# Side-chain swaps in a minibinder against a gluconate 2-dehydrogenase subunit 3 family protein

The target is a gluconate 2-dehydrogenase subunit 3 family protein from the Bacteroidota/Chlorobiota group.

Target sequence: MIPQFKNLNESEKTALLDAPALIAVLIAGADNNIDEKEINYSEKIAHYRAGNNESMLQDYYLEVDKFIHDAIAQQINTLPKDLIERQNILSEELAKLNEILPKLDKGFATELYKSYLTFATSVAKSSGGLWGYASITPEEERLLGLSMINNPAL

Starting binder sequence: SERLRRLLRKIDEAYRIYEEDKREAEERGASPDSLDEIEYKFFQRIERVFIEYEEEIEEEERRRRQ

Backbone model:
């Protein structure tokens, strides 16, 4: 159970729990092909965060860890192959968090938002290895900022 | 920005260390536990890099307000 979600309905809880899967697909598929290595890595990030007992987000990522594999698979199976259409759909879904994050404690929402940014950056860099670390495009840099999600600290 | 470029370089260095450690361990037939330890150290390194990055941003914001 995630105590910070006590005032949310089931749809709102689901939207927040699905966000890492949406971000993983958005970032792993940013160059058109969805890279399985980046997808596998995103699941490991969620798992590592679920094990971090020093984090206020541990309970959240414990729940994410249970479902992220299936959530990603569902997104990949249902999203269009066209890069622009896929990005628009994922962005619209992530933008729904803007109606939800303000309902959370501000400190918790801020940490959750920060975790989405670090999650996105980590996934993006996981496919780069040595040869790709300097090749993040301007569009990928915009995506890493998750501009469709408002910073709840502001 | 220079801060963002520095963040990305630190993340790339963490990957380089991880990939080299993994390659060397696989060449010597390391156990699954040894490979898990290498991966755990990588994630620890990544989280530390992000903590430092966030602290730099917060410190700069504090200076701008005063």
């Amino acid at each position: 159970m995630i105590p910070q979600f006590k005032n949310l309905n089931e749809s709102e809880k689901t939207a927040l729990l699905d966000a890492p899967a949406l971000i993983a697909v958005l970032i792993a598929g940013a160059d058109n092909n969805i890279d399985e290595k980046e997808i596998n890595y995103s699941e490991k990030i969620a798992h590592y965060r679920a094990g971090n007992n020093e984090s206020m987000l541990q309970d959240y990522y414990l729940e994410v860890d249970k479902f992220i594999h299936d959530a990603i698979a569902q997104q990949i199976n249902t999203l269009p192959k066209d890069l622009i259409e896929r990005q628009n759909i994922l962005s619209e879904e992530l933008a729904k968090l803007n109606e939800i994050l303000p309902k959370l404690d501000k400190g918790f929402a801020t940490e959750l938002y920060k975790s989405y940014l670090t999650f996105a950056t980590s996934v993006a860099k996981s496919s780069g290895g040595l040869w790709g670390y300097a090749s993040i495009t301007p569009e990928e840099e915009r995506l890493l900022g998750l501009s469709m999600i408002n910073n709840p600290a502001l | 920005s220079e801060r963002l470029r520095r963040l990305l370089r630190k993340i790339d260095e963490a990957y380089r260390i991880y990939e080299e450690d993994k390659r060397e361990a696989e060449e010597r037939g390391a156990s699954p536990d040894s490979l898990d330890e290498i991966e755990y150290k990588f994630f620890q390194r990544i989280e530390r890099v992000f903590i430092e990055y966030e602290e730099e941003i917060e410190e700069e914001e504090r200076r701008r307000r005063q």

All structures and binding effects described here are computed predictions, not experimental findings.

Step 1. L4→F + Y15→R + Y18→H gives a predicted affinity gain over the starting binder. On helix 1, F4 reaches target E141, whereas leucine had no steady partner. R15 only grazes target Y41, K125 and S126, giving up tyrosine's packing and hydrogen bonds, and position 18 stays unengaged. New packing, also seen on helix 2, may outweigh that loss. This variant becomes the template, the design that receives further swaps.

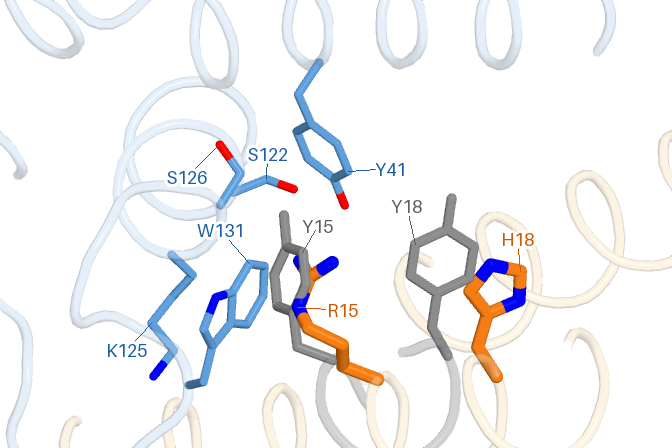
Y15→R + Y18→H near target Y41, K125 and S126, with old side chains gray, new ones orange and target residues blue. Each close-up shows one of several predicted models, with close polar atoms joined by dashes; the text follows the consensus of the predictions, so the two can differ.

Step 2. The E39→D + I46→M variant's predicted affinity is about level with the template's. On helix 2, the shorter D39 loses the salt bridge to target K44, while M46, like isoleucine, only brushes target S122. That bridge appears dispensable here, and the template stays.

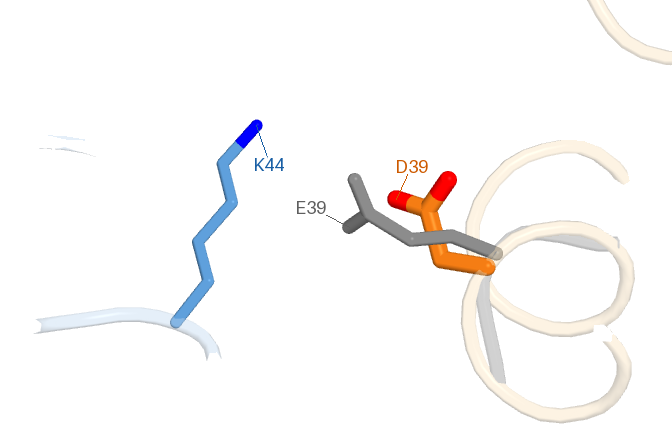
E39→D beside target K44.

Step 3. With E39→K + F43→Q + E58→K, the binder is predicted to fall far short of the template. No reliable pose emerges. Both new lysines replace acids paired with target lysines, K44 and K114, so repulsion is plausible. Glutamine also removes the ring that lay against target Y41, K44, I45 and Y48.

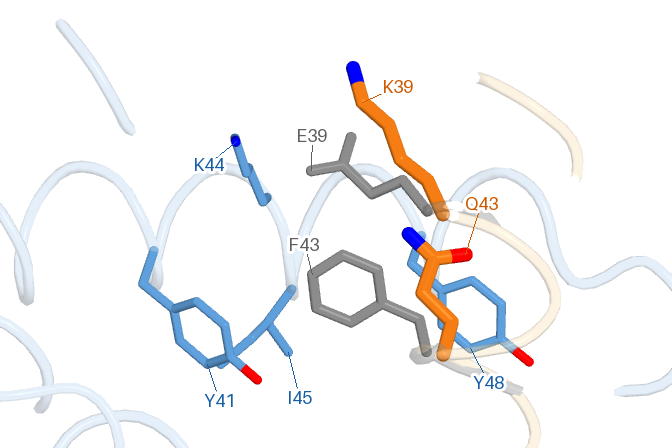
F43→Q + E39→K laid onto the template's pose, with target Y41, K44, I45 and Y48.

Step 4. For R15→Q + E54→K + E58→Q, the computed consequence is much worse binding. The binder cannot be placed with confidence. R15 made only light contact, so the likelier cause is removing both acids beside target K114 and adding a positive charge there.

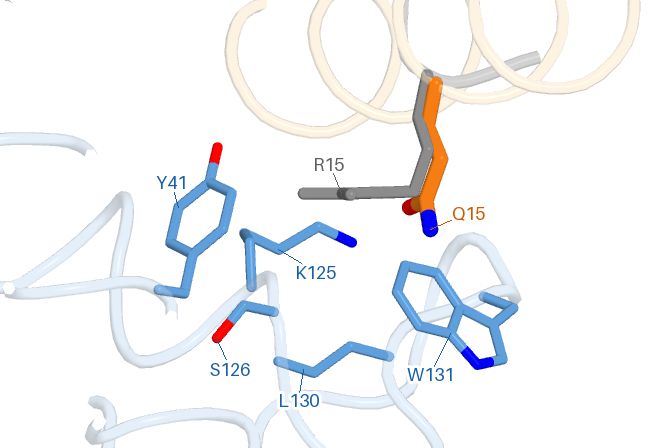
R15→Q laid onto the template's pose, near target Y41, K125 and S126.

Step 5. When I11→L + E39→D + I46→M is applied, binding is expected to strengthen greatly. D39 now hydrogen-bonds to target Y41 and pairs with K44, while M46 settles against target S122. Only I11→L separates this variant from step 2, so it makes the difference in this combination. Leucine rests on target K125 just as isoleucine did, but its shape may let the helices seat better. This is the new template.

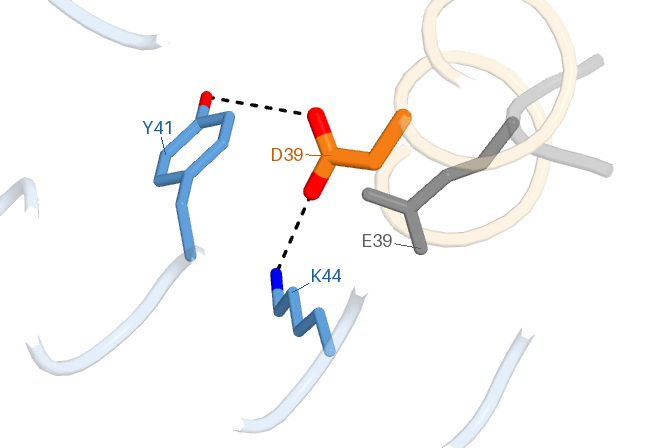
E39→D with target Y41 and K44.

Step 6. L11→V + E19→N + Y40→H: modelled binding deteriorates sharply against the template. With no trustworthy pose, only the old contacts offer clues. Valine shortens the side chain resting on target K125, and histidine offers target Y48 a smaller, more polar ring. E19 had only skimmed target G128.

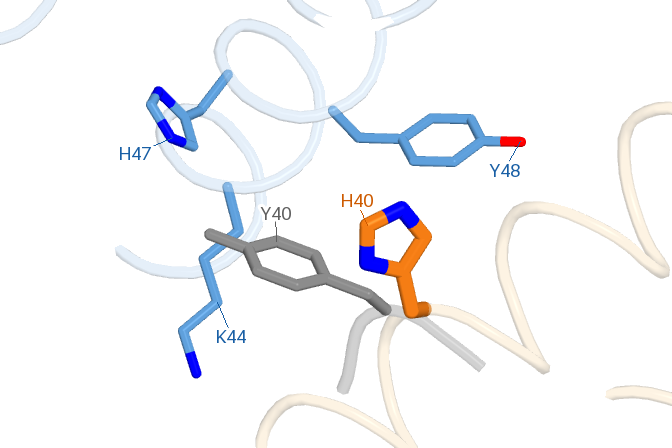
Y40→H near target K44, H47 and Y48.

Step 7. H18→R + Y40→K + F50→Y brings a large predicted affinity loss. R18 gains hydrogen bonds to target Y41 and the S126 backbone, and K40 still lies on target Y48. However, Y50 loses target T121, binder D39 releases target Y41, and binder D36 loses its salt bridge to target K44. The new bonds apparently do not compensate.

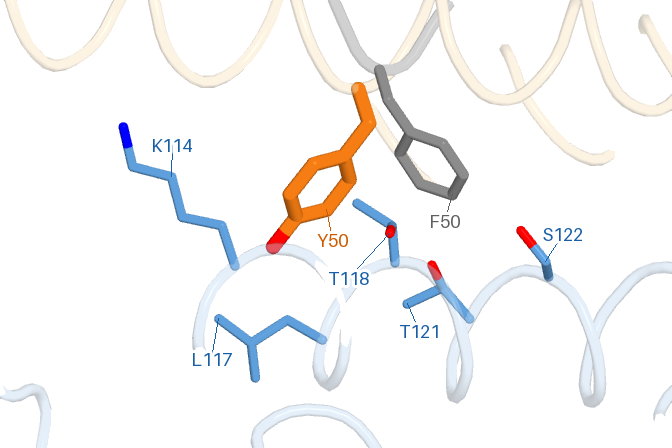
F50→Y near target T118, T121 and S122.

Step 8. The F4→I + D39→E + F43→L variant's computed affinity drops steeply. I4 loses phenylalanine's contacts with target E141 and L144, and L43 no longer reaches target I45. E39 keeps its bonds to target Y41 and K44, which points to the two missing rings as the likelier cause.

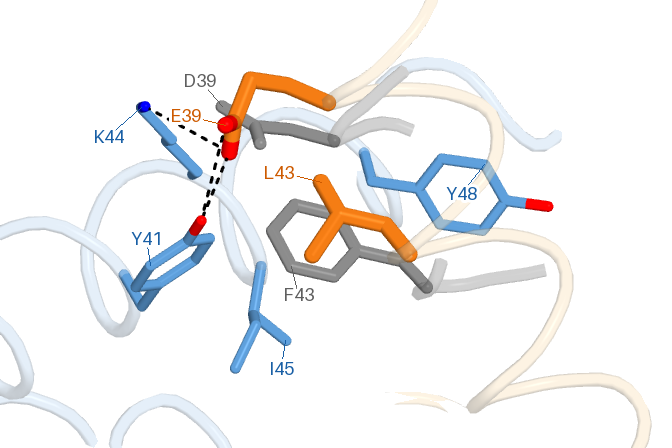
F43→L + D39→E with target Y41, K44, I45 and Y48.

Step 9. Carrying R15→T + D36→Q + F43→Y, the binder is predicted to underperform the template by a wide margin. Its placement is uncertain. Threonine probably cannot reach the target K125 backbone as arginine did, and neutral glutamine cannot form a salt bridge with target K44. Tyrosine adds a hydroxyl that may fit poorly near target I45.

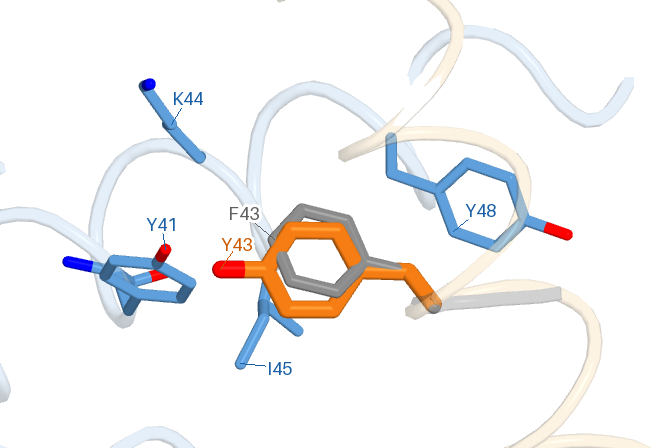
F43→Y laid onto the template's pose, with target Y41, K44, I45 and Y48.

Step 10. The predicted result of L8→F + F43→E + E54→L is far weaker binding. No dependable complex is found. Phenylalanine may crowd leucine's place against target K125 and I136, E43 puts a charge on a largely nonpolar patch, and L54 gives up a salt bridge to target K114.

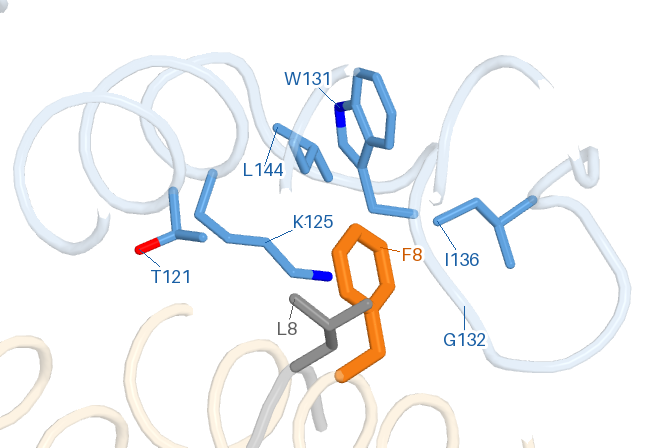
L8→F near target K125, I136 and L144.

Step 11. Once L8→A + F50→M is applied, binding is expected to weaken. M50 preserves the packing on target T118 and T121, but the small A8 scarcely reaches target K125 and I136. Lost bulk at position 8 is the likelier cause, despite new salt bridges elsewhere to target R49 and K114.

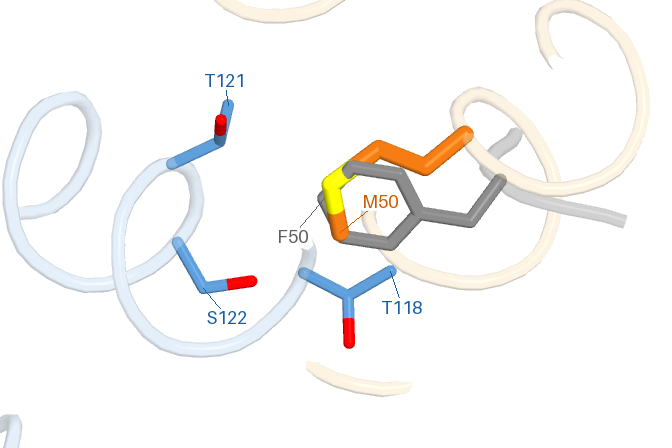
F50→M with target T118, T121 and S122.

Step 12. K22→R + D39→E + F43→R: computed binding falls far below the template's. The binder adopts a different pose, with R43 away from the patch around target I45, E39 bonded to target Y133, and R22 without a steady partner. An arginine at 43 may be unwelcome beside target K44 and R49.

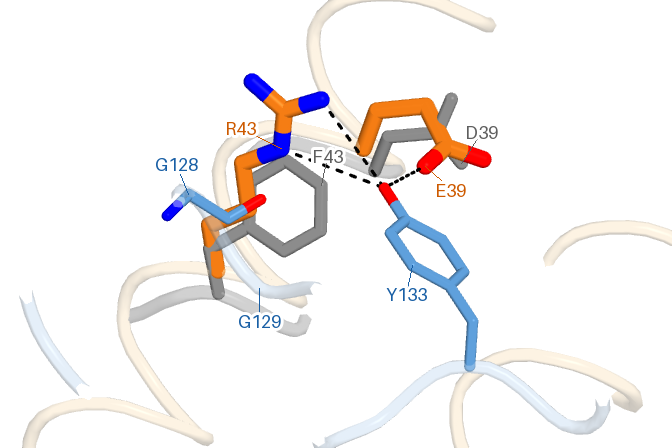
F43→R + D39→E, with the old binder laid onto the new pose near target G128, G129 and Y133.

Step 13. F4→H + F43→S produces a large loss in predicted affinity. No convincing pose remains. Serine is probably too small and polar to cover target I45 and Y48, while histidine offers target L144 a less hydrophobic ring. The step 5 design is still the template.

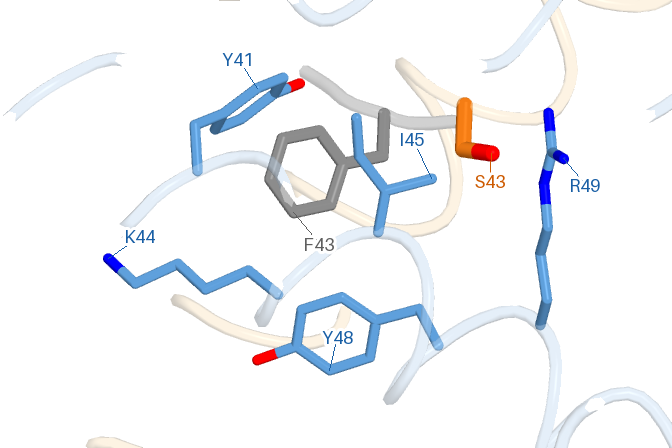
F43→S near target Y41, I45, Y48 and R49.

Step 14. The F50→N + E54→M variant's predicted affinity increases. N50 stays against target T118 and hydrogen-bonds to T121 and S122, an amide suiting this hydroxyl-rich stretch. M54 trades a salt bridge for packing along target K114 and L117, and removes a negative charge near target E111. The pose shifts, bringing binder F4 and L11 onto target T121. Neither swap can be credited alone, and both enter the template.

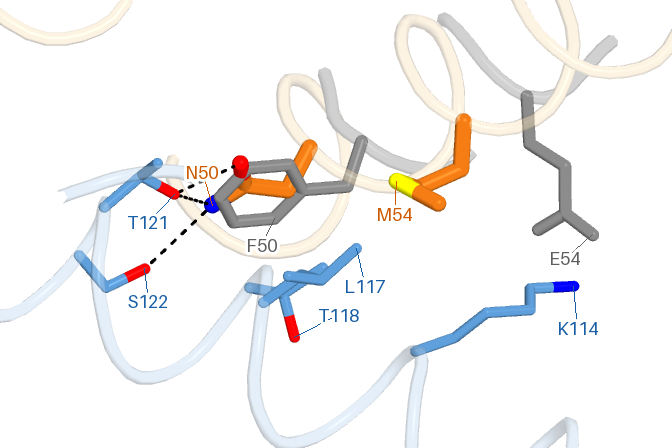
F50→N + E54→M with target K114, L117, T118, T121 and S122.

Step 15. With L7→Y + E19→K + M46→I, the binder trails the template badly in modelled binding. Y7 gains a hydrogen bond to target T121, but K19 loses the salt bridge to target K37. The shorter, branched I46 gives up target K125 and hardly meets S122. These losses probably outweigh the gain.

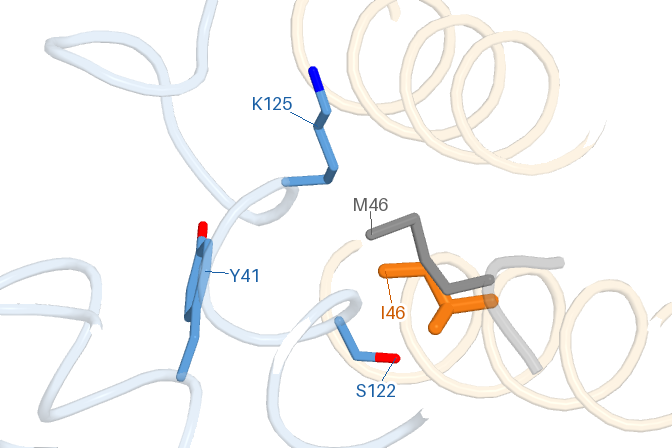
M46→I with target Y41, S122 and K125.

Step 16. For E26→K + E37→A, the prediction is that binding roughly holds. Neither position steadily touches the target before or after, which may explain the tolerance, although binder R15 loses its bond to the target K125 backbone. The template is kept.

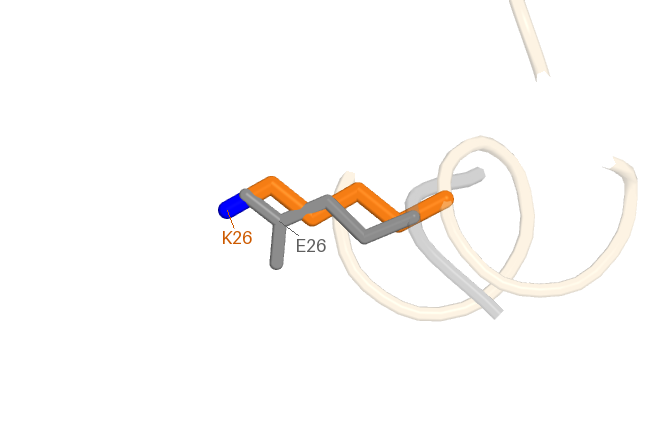
E26→K, with no target residue close enough to draw.

The best design is that of step 14, with a confidently modelled interface and far better predicted binding than the start. It carries L4→F + I11→L + Y15→R + Y18→H + E39→D + I46→M + F50→N + E54→M.

Final binder sequence: SERFRRLLRKLDEARRIHEEDKREAEERGASPDSLDEIDYKFFQRMERVNIEYMEEIEEEERRRRQ

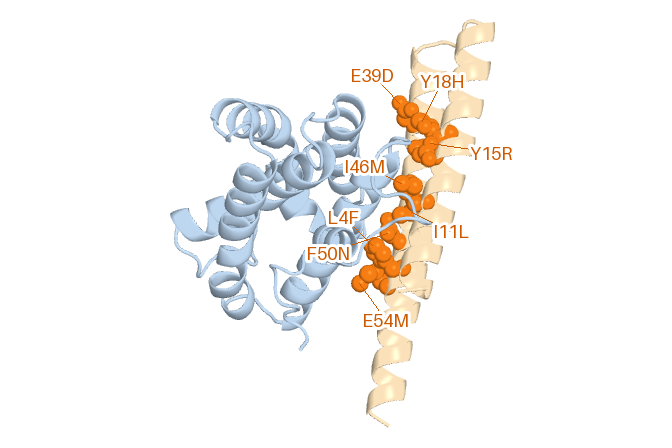
The whole final complex, with the target pale blue, the binder pale orange and side chains that differ from the start as orange spheres.

On binder helix 1, the predictions favor substantial nonpolar side chains: phenylalanine at 4 and leucines at 8 and 11, together covering target T121, K125, I136 and L144. Arginine at 15 reaches the target backbone at K125 and S127. On helix 2, they favor Y40 and F43 around target Y48, a flexible methionine at 46 against target S122 and K125, and N50 paired with M54 along target K114 to S122. Acids at binder positions 12, 19, 39, 47 and 58 meet target K125, K37, K44, R49 and K114, respectively.

The predictions argue against placing positive charges opposite those lysines, shrinking positions 4, 8 or 11, and replacing F43. Every variant lacking that phenylalanine fares far worse, even with leucine or tyrosine in its place, although each also carries other swaps.